The target is a bacterial protein containing a DUF779 domain. Its binding site combines an exposed strand, a hydrophobic patch and several loops rich in glycines and charged side chains.

Target sequence: MDLRFTDRARTLLAEIRAENPSDTLVILVGGGCCENTAPILMKNFRVGRGDRLMGEAEGVGVYASTDVYPLIEGTPSVIDVTDGAGAGSFSLEVRRGVRLTLRPFRGSPAP

The starting design is a 65-residue minibinder: SPPLIQIPFKKKGKPLIAQIYFLPKDGEYRIFILDPEENKASGETIDADKPPEEAIRDVIKQVQQ

Modelled complex:
């Protein structure tokens, strides 16, 4: 699995972890169904038997569901951060006015 | 995809939302507990060994304790 994190993503995760020192942080990809690849950052979420670890940064594991993992396994991917309101998302970073994203490596190296 | 069931409920006056999804390849339910006031989520993934209506209500009861 080739999963990378931008410097902005690492900084965001470190800050959120520092604000939540007693909690386990998990990023889930495929949070509801196999068609949803948006990352969701959660506290104290218990992953399932079918969830596969994709990578880790700042003590935060990124897991993909059984249906999603094969779609990204062979594709270099990057956890990044974008600006903007996170309407309709309960991902923990949204309250900071940003969103975590998962995107393929498209010819630009990850920072 | 929408959840199979979504139930608004309260824990000590705090409004929360429970959602349940079915993961057929794994035989599991994924249950999210959403907090709109604090904009956060938690939850768990459990074996799908009972009807989803029963599973989501059991988790709600556990959260309310």
């Amino acid at each position: 699995m080739d999963l990378r994190f931008t410097d902005r993503a690492r900084t965001l995760l470190a800050e959120i972890r520092a604000e939540n020192p007693s909690d386990t942080l998990v990023i889930l990809v495929g949070g509801g169904c196999c068609e949803n690849t948006a990352p969701i950052l959660m506290k104290n979420f218990r992953v399932g038997r079918g969830d596969r670890l994709m990578g880790e940064a700042e003590g935060v594991g990124v897991y993909a569901s059984t249906d999603v993992y094969p779609l990204i396994e062979g594709t270099p991917s990057v956890i990044d951060v974008t600006d903007g309101a996170g309407a309709g998302s309960f991902s923990l970073e949204v309250r900071r006015g940003v969103r975590l994203t998962l995107r393929p490596f498209r010819g630009s190296p990850a920072p | 995809s929408p959840p199979l069931i979504q139930i608004p409920f309260k824990k000590k006056g705090k409004p929360l939302i429970a959602q349940i999804y079915f993961l057929p390849k794994d035989g599991e339910y994924r249950i999210f507990i959403l907090d709109p006031e604090e904009n956060k989520a938690s939850g768990e993934t459990i074996d799908a060994d009972k009807p989803p209506e029963e599973a989501i209500r059991d988790v709600i009861k556990q959260v309310q304790q």

Every structure and binding effect described here is a model's prediction, and none is an experimental observation.

The binder's fourth strand pairs with the backbone of target Lys43 and Arg46, while its third covers target Leu28, Met42, Phe45 and Phe90. Each candidate is compared with the baseline, the best design so far. Residues belong to the binder unless marked as the target's.

## Candidate 1

This candidate has tryptophan in place of Glu28, glutamine in place of Phe32 and valine in place of Asn39. Glu28 forms a salt bridge with target Arg49, Phe32 covers the hydrophobic patch, and Asn39 hydrogen-bonds to target Ser89.

Predicted affinity decreases sharply, and no reliable binding pose emerges. Polar glutamine may suit the patch poorly, but any of the changes could contribute.

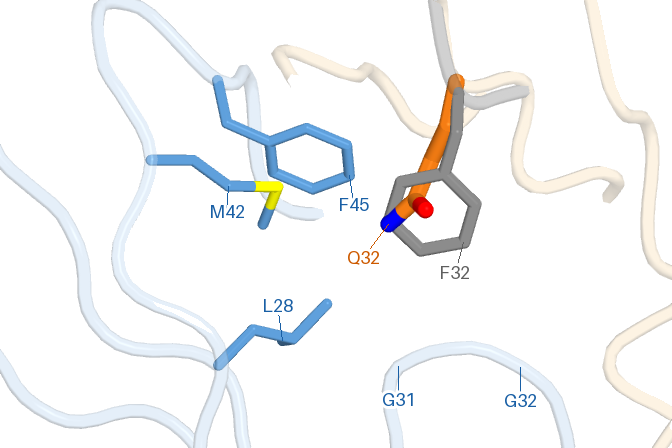
Glutamine (orange) in place of Phe32 (gray), overlaid on the baseline pose, with target residues including Leu28, Met42 and Phe45 in blue. In every panel, a dashed line is a polar contact in that particular model; the discussion ignores those that don't recur across predictions.

## Candidate 2

Isoleucine goes in place of Glu28 and glutamine in place of Glu44. The glutamates form salt bridges with target Arg49 and Arg46, respectively.

The modelled interface improves, and this becomes the baseline. Ile28 rests against target Arg49, while Gln44 touches and hydrogen-bonds to target Arg46. Water competes for charged groups, so these contacts may adequately replace the bridges.

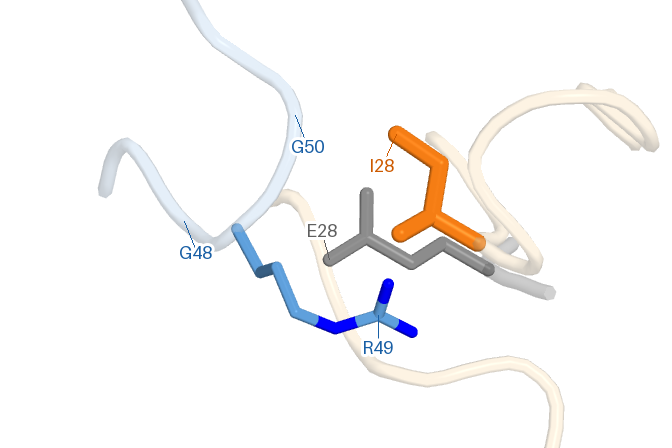
Isoleucine in place of Glu28, beside target Gly48, Arg49 and Gly50.

## Candidate 3

The changes are asparagine in place of Tyr21, methionine in place of Phe32 and phenylalanine in place of Gly43. Tyr21 touches target Gly32 and Cys33, Phe32 covers the patch, and Gly43 pairs with the backbone of target Arg46.

The predicted loss is large, with no dependable pose. Removing two rings while crowding the paired strand may spoil the fit.

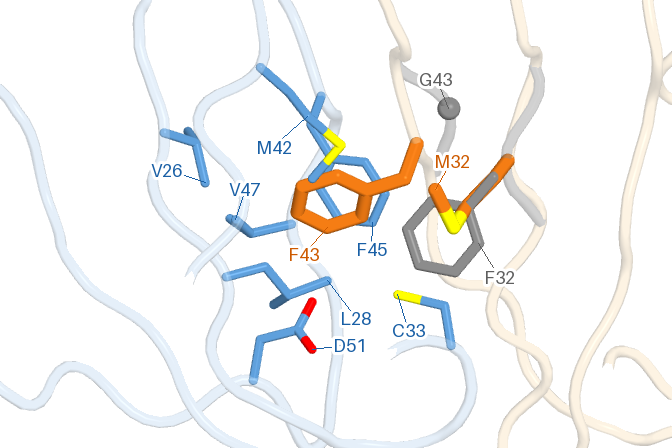
Methionine in place of Phe32 and phenylalanine in place of Gly43, overlaid on the baseline pose near target Met42 and Phe45.

## Candidate 4

Here alanine stands in place of Ser1, histidine in place of Asp26 and isoleucine in place of Ala41. Ser1 hydrogen-bonds to target Gly32 and Glu35, and Asp26 to target Arg49 and Thr66; Ala41 touches target Met42.

The modelled interface deteriorates greatly. Ile41 adds contacts with target Ile40 and Phe90, but positions 1 and 26 lose some hydrogen bonding and Lys25 loses its bridge to target Asp67. These losses may outweigh the added packing.

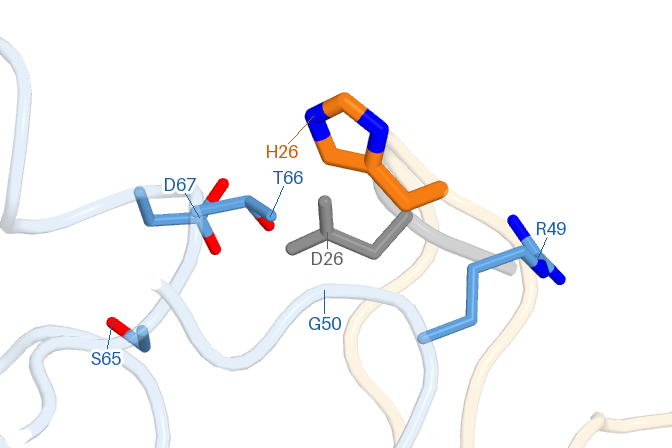
Histidine in place of Asp26, near target Arg49, Thr66 and Asp67.

## Candidate 5

Leucine in place of Ser1 accompanies tryptophan in place of Ile31. Ser1 bonds to target Gly32 and Glu35, whereas Ile31 only grazes target Phe45.

A large predicted loss follows. Leu1 loses those hydrogen bonds and Trp31 still hardly reaches the target, so the added bulk apparently offers no compensation.

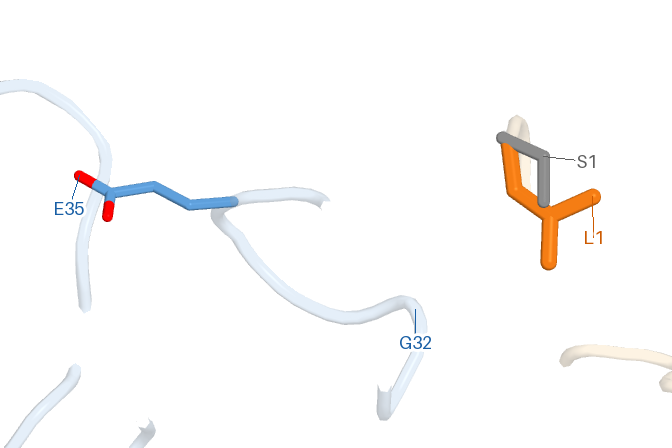
Leucine in place of Ser1, with target Gly32 and Glu35.

## Candidate 6

This candidate puts tyrosine in place of Ile31, lysine in place of Ser42 and methionine in place of Gln44. Ile31 is peripheral, Ser42 hydrogen-bonds to the backbone of target Lys43 and Asn44, and Gln44 bonds to target Arg46.

Predicted affinity decreases steeply, leaving the pose uncertain. Two hydrogen-bonding groups are replaced, and the lysine may be repelled by this positively charged target strand.

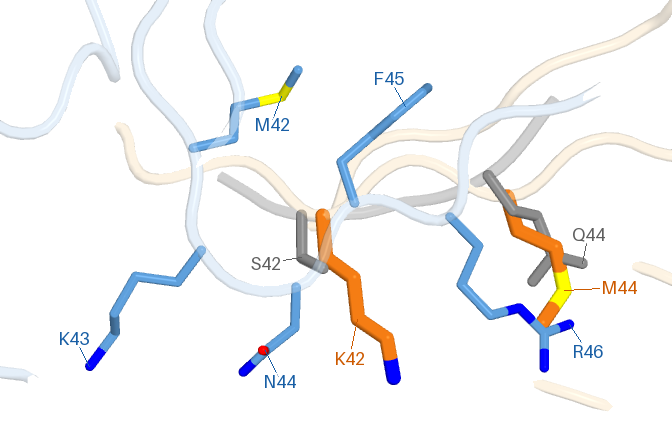
Lysine in place of Ser42 and methionine in place of Gln44, overlaid on the baseline pose near target Lys43 and Arg46.

## Candidate 7

Phenylalanine goes in place of Leu34, which touches target Phe90, and tryptophan in place of Ala41, which touches target Met42.

The modelled interface deteriorates markedly. Trp41 reaches target Phe90, but Phe34 and Pro36 no longer pack there. The larger rings probably disturb a close fit.

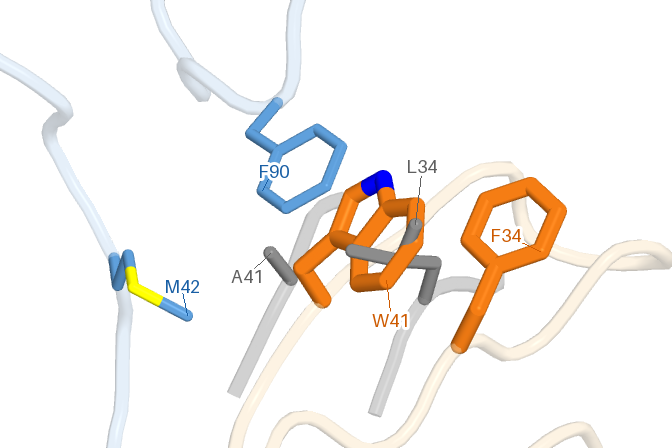
Tryptophan in place of Ala41 and phenylalanine in place of Leu34, with target Met42 and Phe90.

## Candidate 8

The changes are glutamate in place of Lys25, leucine in place of Arg30 and serine in place of Gly43. Lys25 and Arg30 bridge to target Asp67 and Asp51, respectively, and Gly43 pairs with target Arg46.

The result is a large predicted loss, and the binder cannot be placed confidently. Repulsion between Glu25 and target Asp67, or crowding at position 43, could contribute.

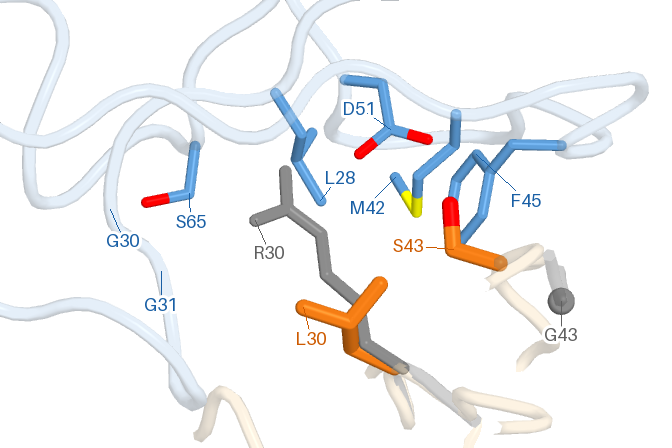
Leucine in place of Arg30 and serine in place of Gly43, overlaid on the baseline pose near target Phe45 and Asp51.

## Candidate 9

Glycine stands in place of Ser1, isoleucine in place of Leu23 and glutamate in place of Ile28. Ser1 bonds to target Gly32 and Glu35, Leu23 touches target Gly31, and Ile28 touches target Arg49.

Predicted affinity decreases. Gly1 loses serine's bonds, and Ile23 shifts to target Ser65. Glu28 hydrogen-bonds to the target backbone but sits near target Asp51, where like charges may impose a cost.

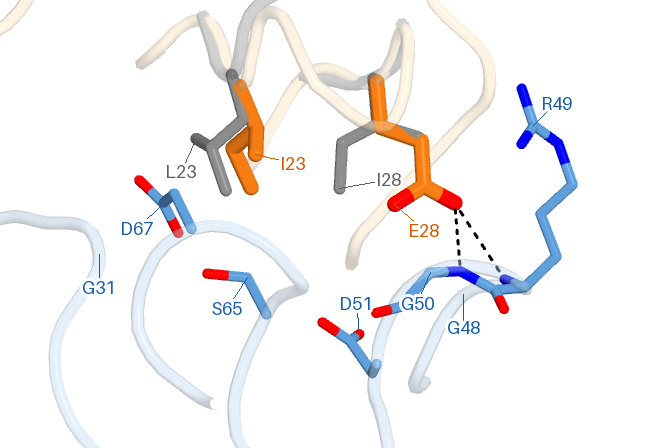
Glutamate in place of Ile28 and isoleucine in place of Leu23, near target Arg49, Asp51 and Ser65.

## Candidate 10

Tryptophan goes in place of both Tyr21 and Gln62, and isoleucine in place of Ala41. Tyr21 touches target Gly32 and Cys33, Gln62 hydrogen-bonds to target Arg46, and Ala41 touches target Met42.

The modelled interface deteriorates severely. Trp21 keeps tyrosine's partners and Ile41 packs more widely, but Trp62 loses contact and Asp26 approaches the like-charged target Asp67. The extra bulk may shift the binder unfavorably.

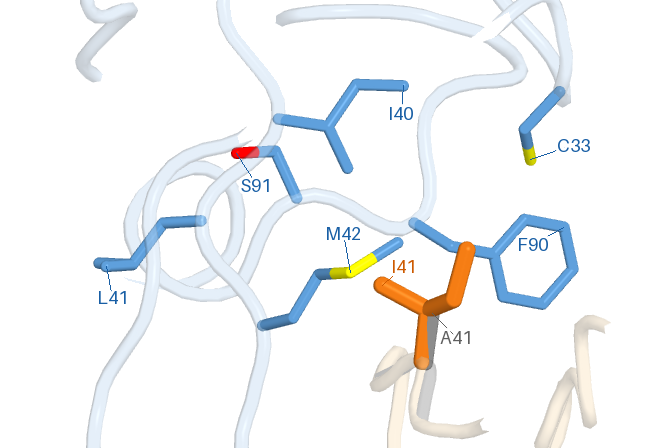
Isoleucine in place of Ala41, among target Ile40, Met42 and Phe90.

## Candidate 11

Lysine in place of Ala41 comes with serine in place of Asp47. Ala41 rests on target Met42, and Asp47 bridges to target Arg49.

The predicted loss is large, and no trustworthy pose remains. A charge facing hydrophobic surface and a missing salt bridge are both plausible causes.

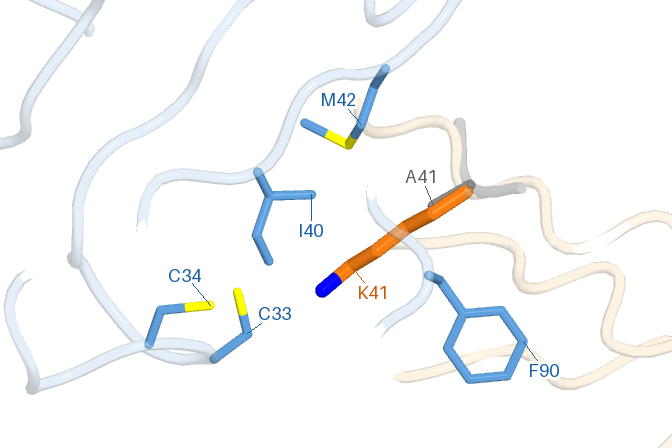
Lysine in place of Ala41, overlaid on the baseline pose near target Ile40, Met42 and Phe90.

## Candidate 12

This candidate has glutamate in place of Ile28, serine in place of Lys40 and glutamine in place of Glu54. Ile28 touches target Arg49, Lys40 lies near target Lys43, and Glu54 has no lasting target contact.

Predicted affinity increases, and all three changes enter the baseline. Glu28 bridges to target Arg49, Ser40 only brushes the target, and Glu38 gains a bridge to target Lys43. Relief of lysine-lysine repulsion is a likely contributor, though no change is isolated, and Glu28 also appears in candidate 9's predicted loss.

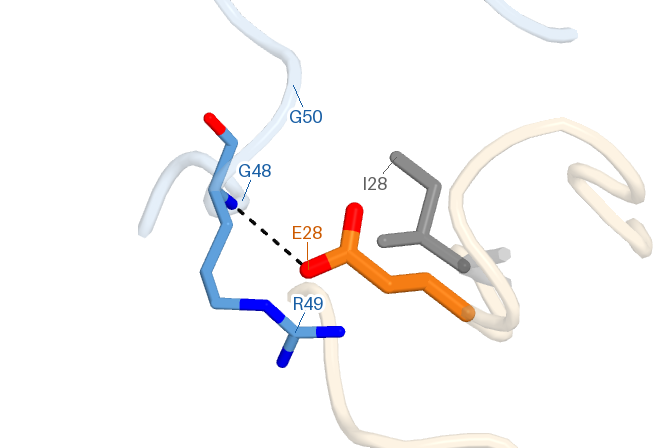
Glutamate in place of Ile28, beside target Gly48, Arg49 and Gly50.

## Candidate 13

Threonine goes in place of Asp26 and leucine in place of Arg30. Asp26 hydrogen-bonds to target Arg49 and Thr66; Arg30 lies against target Leu28, Gly31 and Phe45 and bridges to target Asp51.

Predicted affinity is essentially unchanged, so the baseline stays. Thr26 contacts the same partners, and Leu30 preserves arginine's packing, suggesting that the charge is dispensable here.

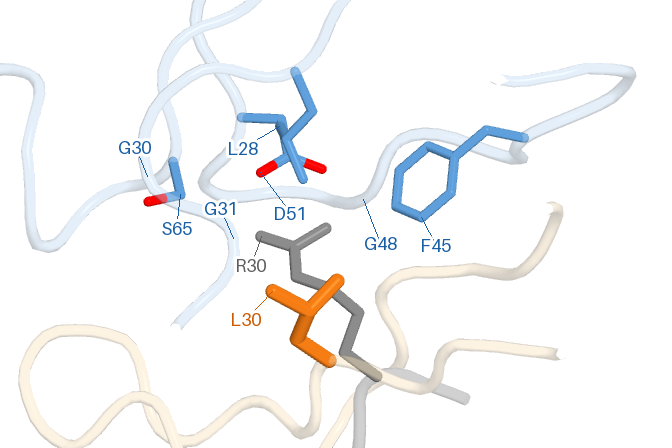
Leucine in place of Arg30, near target Leu28, Phe45 and Asp51.

## Candidate 14

Aspartate stands in place of Pro15 and alanine in place of Glu37. Neither original residue consistently touches the target.

The modelled interface holds steady, and the baseline is kept. The replacements also lack lasting contacts, which probably explains the tolerance.

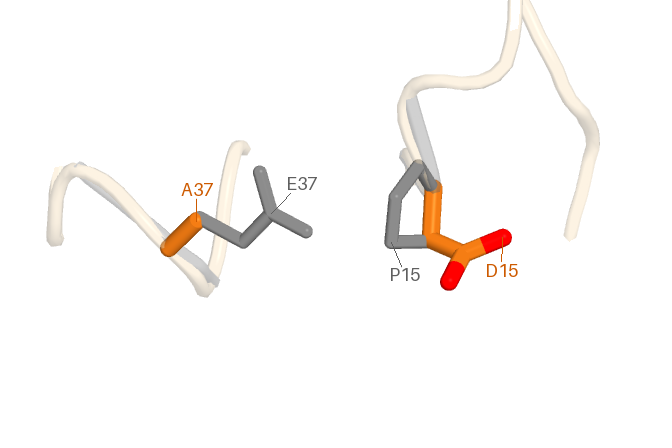
Aspartate in place of Pro15 and alanine in place of Glu37, with no target residue close enough to show.

## Candidate 15

Alanine in place of Ile5 and lysine in place of Glu53 alter the first strand and the helix, at positions without stable target contacts.

There is no clear predicted gain or loss, and neither change is kept. Both new residues stay outside the interface.

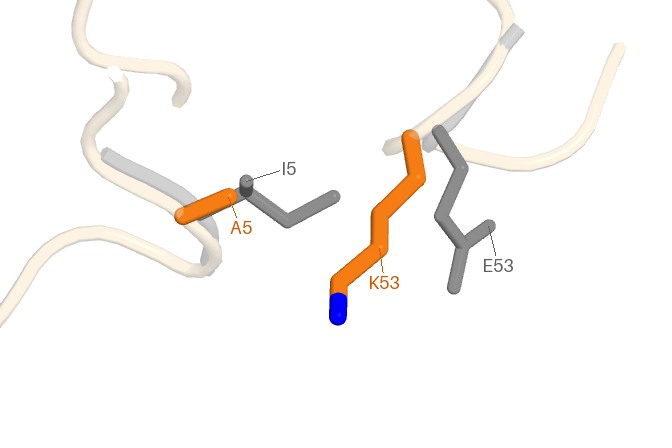
Alanine in place of Ile5 and lysine in place of Glu53, with no target residue nearby.

## Candidate 16

Tyrosine goes in place of Lys25 and aspartate in place of Glu38. These loop residues bridge to target Asp67 and Lys43, respectively.

Predicted affinity stays about level, and the baseline stands. Tyr25 lies against target Thr66 and Asp67, while Asp38 bridges to both target Lys43 and Arg95. These contacts may offset the lost lysine bridge.

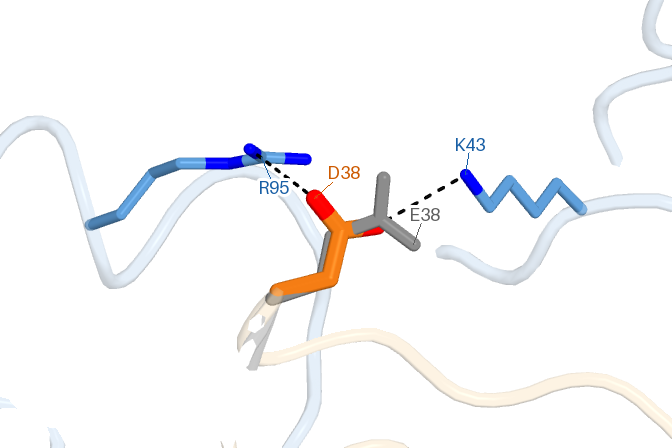
Aspartate in place of Glu38, with target Lys43 and Arg95.

## Candidate 17

The changes are glutamine in place of Asp26, alanine in place of Gly43 and glutamate in place of Asp47. Asp26 bonds to target Arg49 and Thr66, Gly43 pairs with target Arg46, and Asp47 bridges to target Arg49.

The modelled interface deteriorates. Gln26 bonds to target Asp51, Ala43 adds packing on target Met42 and Phe45, and Glu47 keeps the bridge. However, Lys25 and Glu28 lose their bridges, so rearrangement may cost more than it adds.

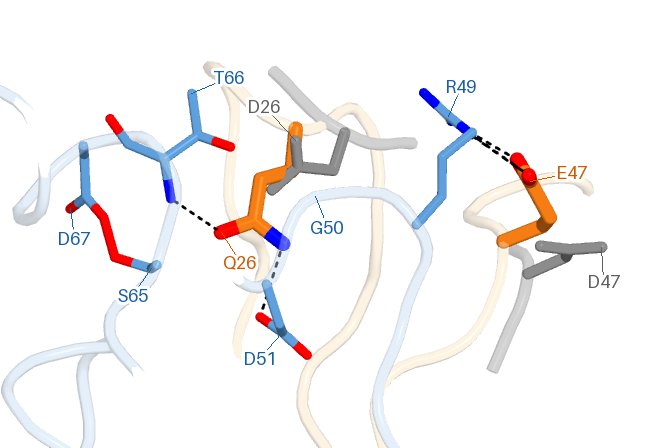
Glutamine in place of Asp26 and glutamate in place of Asp47, near target Arg49, Asp51 and Thr66.

## Candidate 18

Phenylalanine stands in place of Lys25, serine in place of Arg30 and alanine in place of Gln44. Lys25 and Arg30 bridge to target Asp67 and Asp51, and Gln44 hydrogen-bonds to target Arg46.

Predicted affinity changes little, leaving the baseline in place. Ser30 and Ala44 still touch target Gly31 and Arg46, respectively. Phe25 meets target Thr66 and Pro70, perhaps compensating for the lost polar contacts.

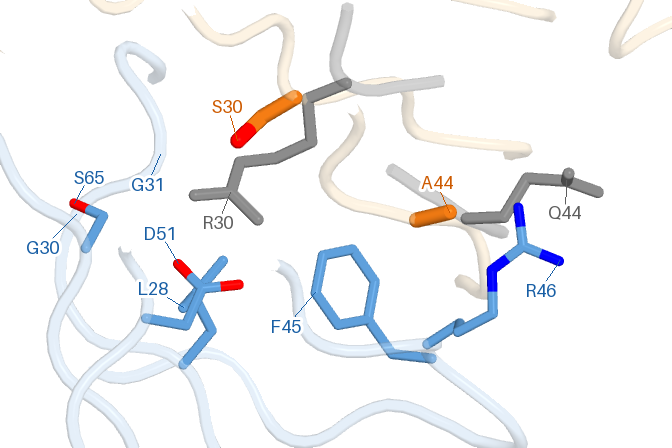
Serine in place of Arg30 and alanine in place of Gln44, near target Gly31, Arg46 and Asp51.

## The resulting design

Candidate 12 is the best overall: SPPLIQIPFKKKGKPLIAQIYFLPKDGEYRIFILDPEENSASGQTIDADKPPEQAIRDVIKQVQQ

It carries serine in place of Lys40, glutamine in place of Glu44 and glutamine in place of Glu54, with position 28 back to glutamate. Its interface is modelled confidently, with a large predicted gain over the start.

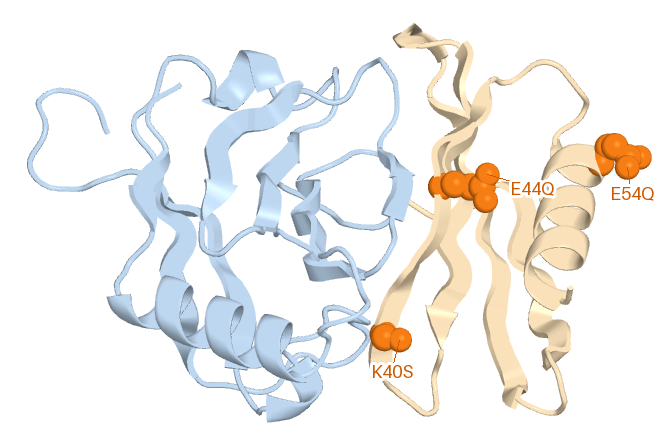
The whole complex, with the target pale blue, the binder pale orange and side chains differing from the start as orange spheres.

The predictions favor backbone pairing through binder positions 41, 43 and 45, with small alanine at 41 and glycine at 43. Every candidate enlarging either shows a predicted loss, though always alongside other changes. They also favor hydrophobic Phe32 over target Leu28, Met42 and Phe45, Leu34 and Pro36 against target Phe90, and Tyr21 and hydrogen-bonding Ser1 beside target Gly32.

Around this core, the favored design presents acids at 28, 38 and 47 to target Arg49 and Lys43, with neutral polar residues at 40 and 44. Positions 25, 28 and 30 can give up their charges in some combinations. The features to avoid appear to be positive charge near target Lys43, polar groups on the hydrophobic patch and extra bulk on the paired strand, even when that bulk adds contacts.